# A nanobody against the Ras-binding domain of Dictyostelium PI3K1

A histidine, able both to hydrogen-bond and to lie against nonpolar side chains, sits in a surface loop of the target, the Ras-binding domain of *Dictyostelium discoideum* phosphatidylinositol 3-kinase 1. The binder is a 124-residue nanobody. All structures here, and every gain, loss or tie in binding, are computed rather than measured.

Target sequence: GNKILISIFLPITQVTKTLDLELNETADQFTNRLFTKNYSKHLPNVNSNDFILKVVGSSDFIHGPHDIRTFESIRNHIIQGTKPQLTLIQ

Starting nanobody: ELQLVESGGGLVQAGGSLTVSCAASGRTFNILLAGWSRQAPGKERELVAGIGPKGFTSYADSVKGRFTISRDNAKNTLYLQMNSLKPEDTAMYYCAALRENPDDDYDGKEIDYWGQGTQVTVSG

Folding the sequences together gives this model.
Amino acid sequence: GNKILISIFLPITQVTKTLDLELNETADQFTNRLFTKNYSKHLPNVNSNDFILKVVGSSDFIHGPHDIRTFESIRNHIIQGTKPQLTLIQ
Amino acid sequence: ELQLVESGGGLVQAGGSLTVSCAASGRTFNILLAGWSRQAPGKERELVAGIGPKGFTSYADSVKGRFTISRDNAKNTLYLQMNSLKPEDTAMYYCAALRENPDDDYDGKEIDYWGQGTQVTVSG
Repeated sequence: GNKILISIFLPITQVTKTLDLELNETADQFTNRLFTKNYSKHLPNVNSNDFILKVVGSSDFIHGPHDIRTFESIRNHIIQGTKPQLTLIQ
Repeated sequence: ELQLVESGGGLVQAGGSLTVSCAASGRTFNILLAGWSRQAPGKERELVAGIGPKGFTSYADSVKGRFTISRDNAKNTLYLQMNSLKPEDTAMYYCAALRENPDDDYDGKEIDYWGQGTQVTVSG
């Protein structure tokens, strides 16, 4: 599938990461992938479902079983050819 | 280059309390995700508690309400206060810290740092 480059601020670790987003992933799949990669290895009882993705400066919250490309804030960045800046919110 | 050294383990009666400590040296500890794991004989290592650089905490169900994780960033030290101890808490307790790699999209290396462990034995 198609990929785009994103940056994301992870508040648990206070780190900003740059990584590929698969456009055919759902919001839930992407969020689960973020948490499984290394946080579940070091934090007991942290559930990705307790957090919501958000593009900085947008009003929509990115969650659920929908392909991440369908969210307007993501789609706007794809159309403009710009890199989305995301954060996790609890 | 980060070194973690646990201390404070020992023998304690069931129902008692004990604090284990983890001293960090070699680089800045305060920006890292840190935590405690434990391994009992014949069992796999399990997560006990974790703490983020801004104070996010989480606990395994088996210790929630009895154990408290904390950190003292000025002393580069991580603590686990263990109350209402039970024989099933008997284990080697390991301190760990994680430095995330910001460009880690290659199944890239998280840099895990682990101590050598401190033994906690709870007699009944």

Numbering runs sequentially along each chain, without an antibody scheme. Each design mutates the baseline, the best nanobody so far.

## Serine 58 to glutamate, glutamate 100 to tryptophan, glutamate 110 to tyrosine

The predicted effect of these mutations on binding is a reduction. In CDR2, Ser58 hydrogen-bonds to the backbone of target Pro44, whereas glutamate merely rests against Asn45. In CDR3, Trp100 lies on target Val15 and Lys17 but forfeits the salt bridge to that lysine. Tyr110 newly reaches target Lys17, Lys37 and Asn38. The lost polar bonds may outweigh these additions, and the starting nanobody remains the baseline.

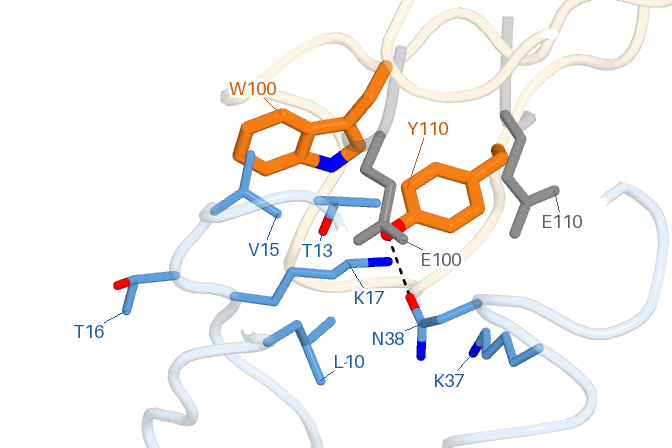
Glutamate 100 to tryptophan and glutamate 110 to tyrosine, with old side chains gray, new ones orange, and target residues including Val15, Lys17 and Asn38 blue. In every panel, a dashed line is a polar contact in that particular model; the discussion ignores those that don't recur across predictions.

## Leucine 33 to phenylalanine, aspartate 105 to histidine, aspartate 112 to glutamate

Following these mutations, predicted binding is probably weaker. In CDR1, Phe33 keeps leucine's contacts with target Thr13 and Leu43 and adds Ile12, Tyr39 and His42, the loop histidine. His105 hydrogen-bonds to target Asp20, and Glu112 adds a salt bridge to target Lys41. Some packing disappears elsewhere, but the contacts do not clearly explain the result. The mutations are dropped.

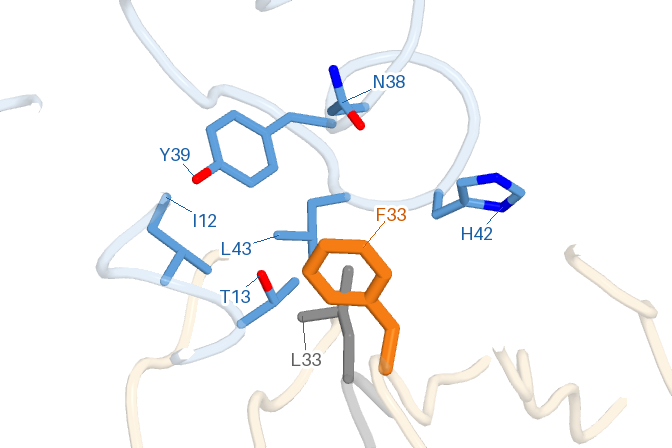
Leucine 33 to phenylalanine among target Ile12, Thr13, Tyr39, His42 and Leu43.

## Proline 102 to asparagine

Once this mutation is made, the modelled interaction is preserved. The CDR3 residue trades a backbone hydrogen bond with target Thr18 for packing on Val15, while binder Tyr106 gains contacts that may compensate. The baseline keeps proline.

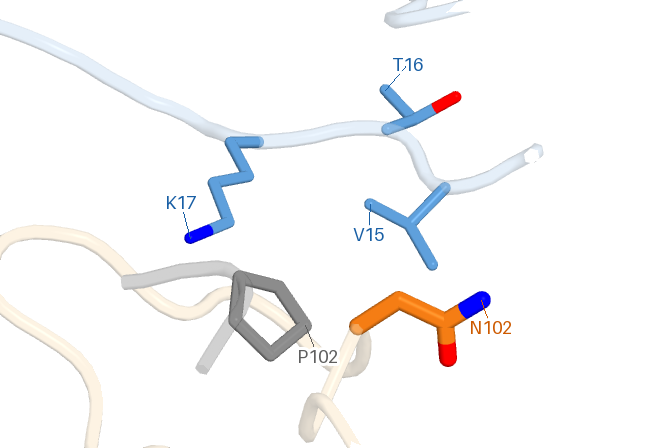
Proline 102 to asparagine beside target Val15, Thr16 and Lys17.

## Phenylalanine 56 to tyrosine

Judged against the baseline, the computed effect is an improvement. Phe56, in CDR2, lies against target Ile12 and Val46; tyrosine keeps Ile12 and exchanges Val46 for Leu43 and Phe51. No hydrogen bond appears for the hydroxyl, so the gain may reflect how the ring settles in this hydrophobic patch. Tyr56 is carried forward.

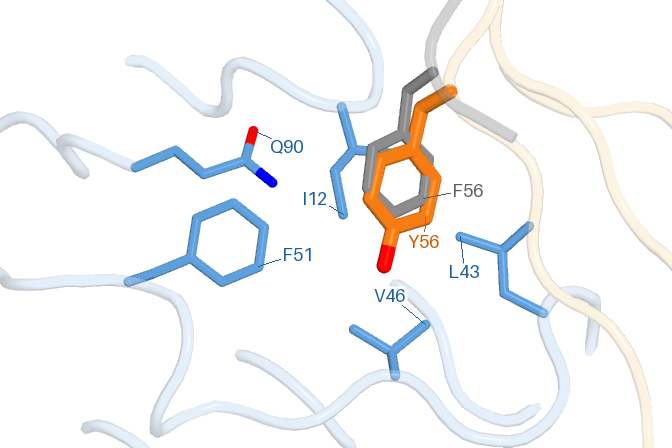
Phenylalanine 56 to tyrosine with target Ile12, Leu43, Val46 and Phe51.

## Glycine 52 to alanine, proline 53 to isoleucine, lysine 54 to threonine

Following these CDR2 mutations, the nanobody is predicted to bind more strongly. Ala52 sets a methyl group against target Ile12, which glycine only grazes. Ile53 retains proline's contact with target Thr13 but not Gln14. Where Lys54 meets only target Gln14, Thr54 spans Ile12 to Gln14 and hydrogen-bonds to the Ile12 backbone. A closer fit to this loop is the likely benefit, though no single mutation can be credited. All three enter the baseline.

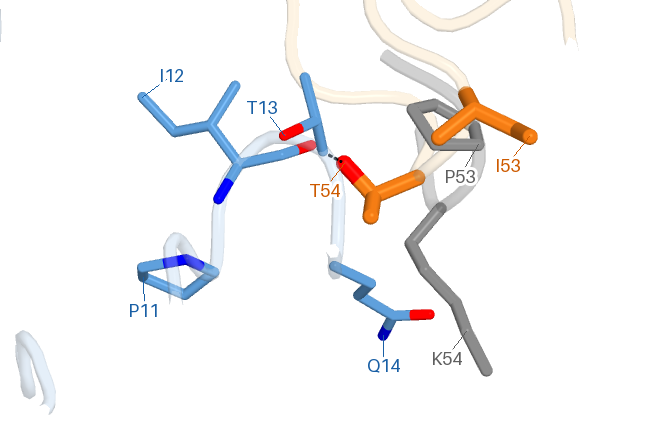
Lysine 54 to threonine and proline 53 to isoleucine along target Pro11 to Gln14.

## Aspartate 105 to leucine

With leucine in place, the predicted interaction holds steady. Position 105 loses its backbone hydrogen bond to target Thr18, but binder Asp104 takes it over, suggesting that this stretch of CDR3 can shift. Aspartate stays.

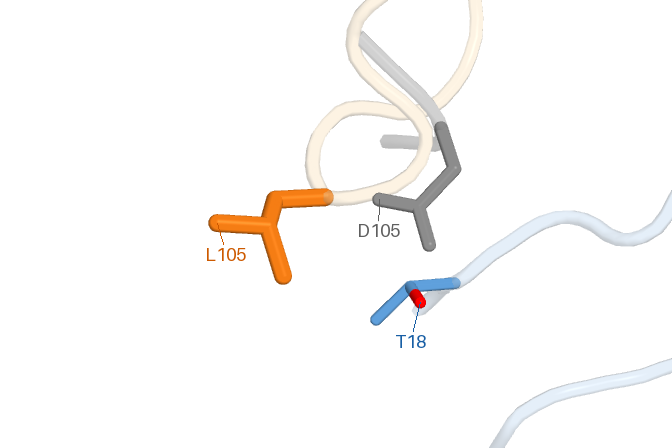
Aspartate 105 to leucine near target Thr18, with the old binder laid onto the new pose.

## Threonine 54 to alanine, tyrosine 56 to arginine, tyrosine 59 to leucine

The predicted effect on binding is a large reduction. Ala54 lacks threonine's hydrogen bond to target Ile12 and touches only Gln14. Arg56 keeps target Ile12 but loses Leu43, bringing charge to a nonpolar surface. Leu59 preserves the backbone bond to target Asn45, so the first two mutations are the likelier causes. None is kept.

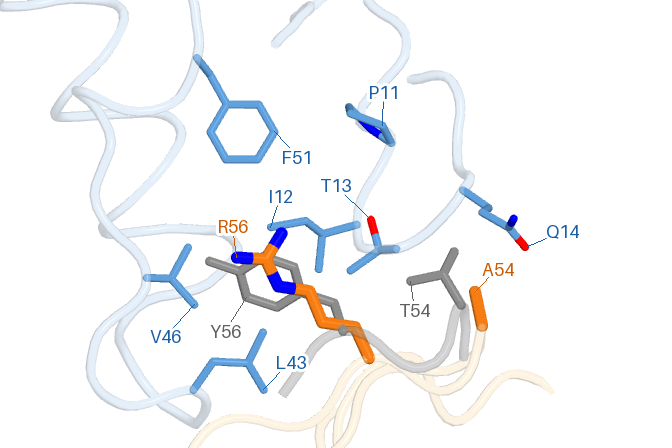
Threonine 54 to alanine and tyrosine 56 to arginine with target Ile12, Gln14 and Leu43.

## Tyrosine 106 to glutamate

After this mutation, the nanobody is expected to bind about as strongly as before. Tyr106 lies on target Leu5 and Thr18 and hydrogen-bonds to Asp20, while glutamate finds no lasting partner. These CDR3 contacts apparently contribute little. The baseline is unchanged.

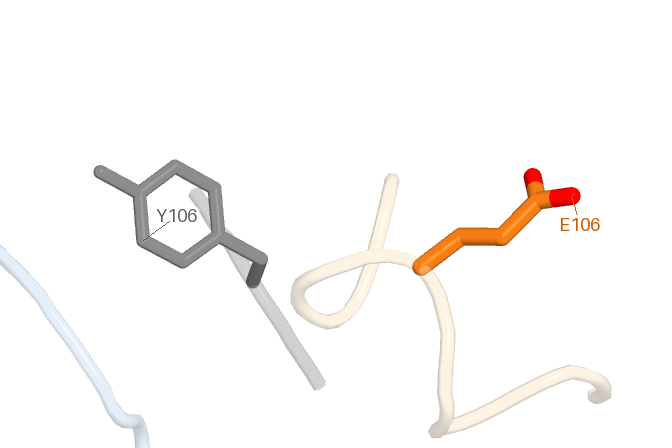
Tyrosine 106 to glutamate, with the old binder laid onto the new pose and no target residue near enough to draw.

## Phenylalanine 29 to aspartate

Once aspartate is introduced, the modelled interaction stays level. Neither side chain at this CDR1 position engages the target consistently, which may explain why so different a residue is tolerated. Phe29 remains.

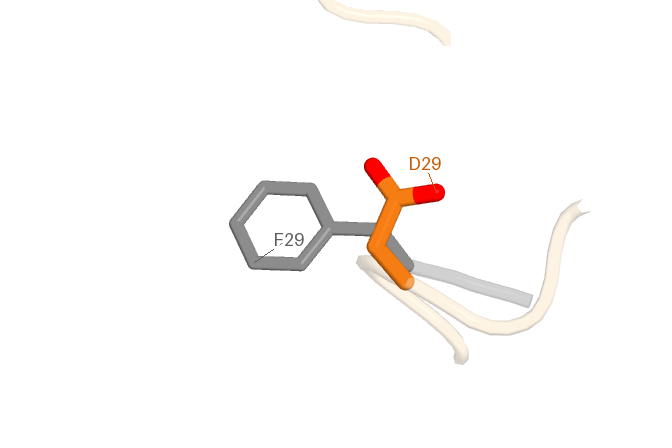
Phenylalanine 29 to aspartate, with no target residue near enough to draw.

## Aspartate 107 to glycine

The computed effect of this mutation is neutral. Glycine gives up a salt bridge to target Lys37 and only brushes Lys17 and Thr18. Binder Glu100 meanwhile pairs with target Lys17, perhaps offsetting the loss. Asp107 is retained.

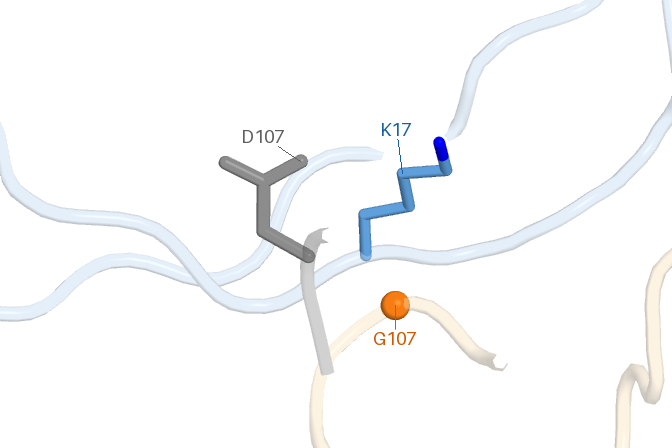
Aspartate 107 to glycine near target Lys17, with the old binder laid onto the new pose.

## Aspartate 112 to tyrosine

Following this mutation, predicted binding is much as before. Asp112 forms a salt bridge with target Lys41 and a hydrogen bond with His42; tyrosine leans against both instead. Packing seems able to replace polar bonding here, but without advantage, and aspartate stays.

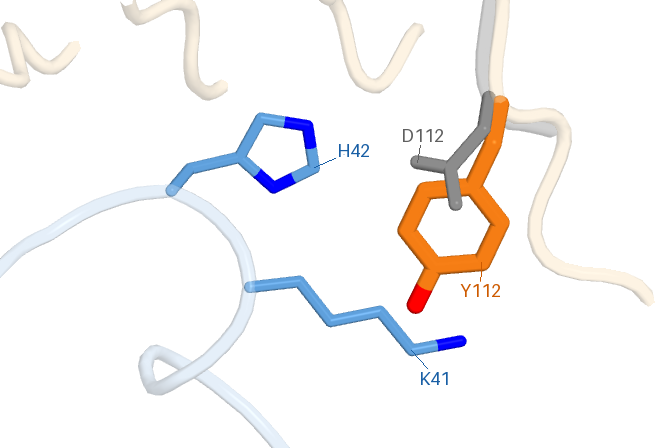
Aspartate 112 to tyrosine beside target Lys41 and His42.

## Tyrosine 59 to methionine

With this mutation made, the predicted interaction is preserved. Position 59 hydrogen-bonds to target Asn45 through its backbone, which methionine supplies equally well. The baseline keeps tyrosine.

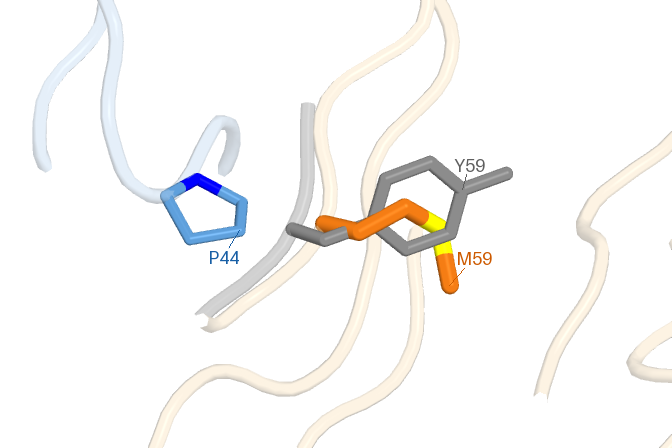
Tyrosine 59 to methionine near target Pro44.

## Tyrosine 56 to phenylalanine, serine 58 to alanine, arginine 99 to tyrosine

Against the baseline, the modelled effect is neutral. Phe56 holds target Ile12 and Leu43 and adds Val46. Ala58 loses the hydrogen bond to target Pro44 but nestles against Leu43 and Pro44. Position 99 has no stable contact in either form. Since tyrosine 56 outperforms phenylalanine when changed alone, the accompanying mutations or the remodelled CDR2 may compensate here. The design is not adopted.

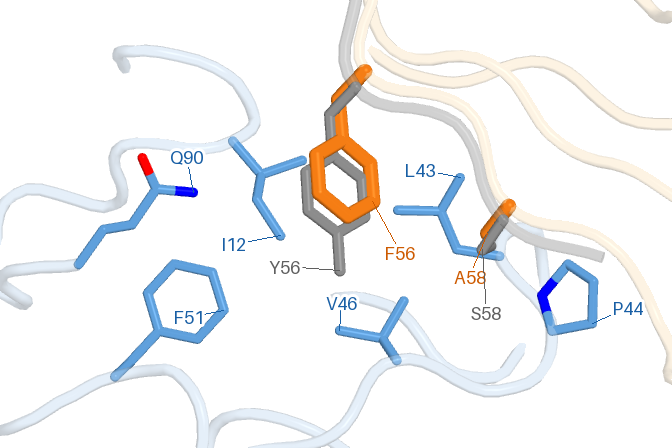
Tyrosine 56 to phenylalanine and serine 58 to alanine with target Ile12, Leu43, Pro44 and Val46.

## Tyrosine 106 to arginine

After this mutation, the nanobody is predicted to bind about equally well. Arginine gives up tyrosine's hold on target Leu5, Thr18 and Asp20 and only skims the surface, while binder Asp105 and Asp107 gain hydrogen bonds. The ring again looks dispensable, though the baseline retains it.

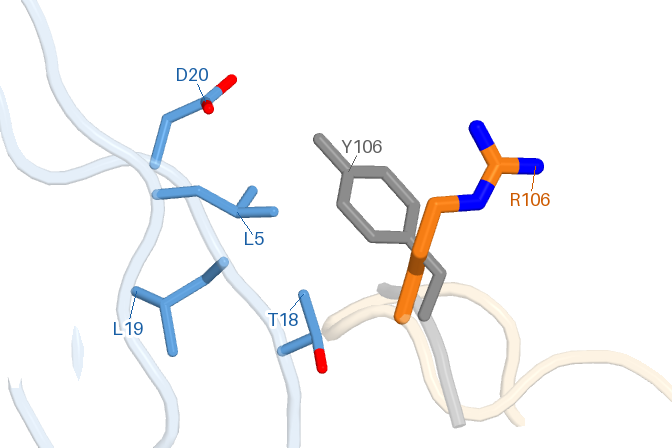
Tyrosine 106 to arginine near target Leu5, Thr18, Leu19 and Asp20.

## Glutamate 100 to arginine

Once this mutation is made, the computed interaction is slightly strengthened. Glu100 scarcely reaches target Val15 in the baseline, whereas arginine packs against it. This puts a positive charge near target Lys17, normally a penalty, but binder Asp107 gains a salt bridge to that lysine, which may ease the repulsion. Arg100 joins the baseline.

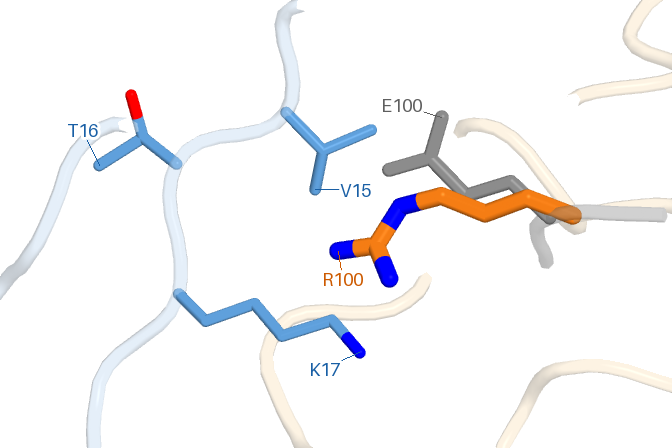
Glutamate 100 to arginine beside target Val15, Thr16 and Lys17.

## Alanine 34 to histidine, serine 58 to leucine, tyrosine 59 to valine

The predicted effect on binding is a severe reduction. In the baseline, Ala34 grazes target His42, Ser58 bonds to target Pro44, and the Tyr59 backbone bonds to target Asn45. The mutant cannot be placed reliably on the target, so its contacts are unknown. Crowding by larger residues at 34 and 58 is one possible cause. The mutations are discarded.

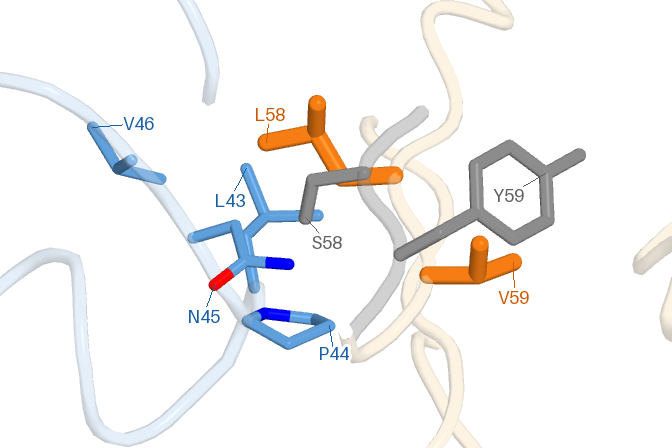
Serine 58 to leucine and tyrosine 59 to valine with target Leu43 to Val46.

## What the target wants from a binder

The best design carries glycine 52 to alanine, proline 53 to isoleucine, lysine 54 to threonine, phenylalanine 56 to tyrosine and glutamate 100 to arginine. It is predicted to bind far better than the start, with a confidently modelled interface.

Final sequence: ELQLVESGGGLVQAGGSLTVSCAASGRTFNILLAGWSRQAPGKERELVAGIAITGYTSYADSVKGRFTISRDNAKNTLYLQMNSLKPEDTAMYYCAALRRNPDDDYDGKEIDYWGQGTQVTVSG

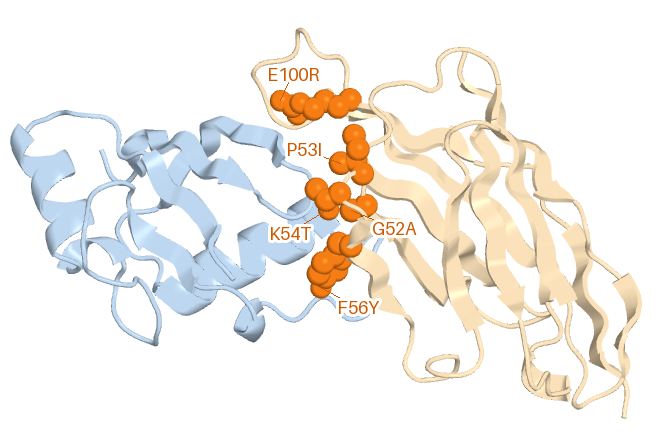
The final complex, with the target pale blue, the binder pale orange and side chains that differ from the start as orange spheres.

The predictions favor a CDR2 fitted closely around target Ile12: alanine at 52, isoleucine at 53 and a hydrogen-bonding threonine at 54, taken together, and an aromatic ring at 56 that also reaches target Leu43. Binder Leu33, Leu47 and Leu98 surround target His42 with nonpolar surface and Asp112 hydrogen-bonds to it, while Ser58, Asp61 and the backbone of 59 hold target Pro44 and Asn45.

In CDR3, the predictions slightly prefer arginine at 100 against target Val15, with binder Asp107 and Glu110 pairing with target Lys17. Binder positions 102, 105 to 107 and 112 tolerate the single substitutions tried. The changes to avoid, each inferred from combined mutations, are removing the hydroxyl at 54, placing charge at 56 and enlarging the small residues at 34 and 58.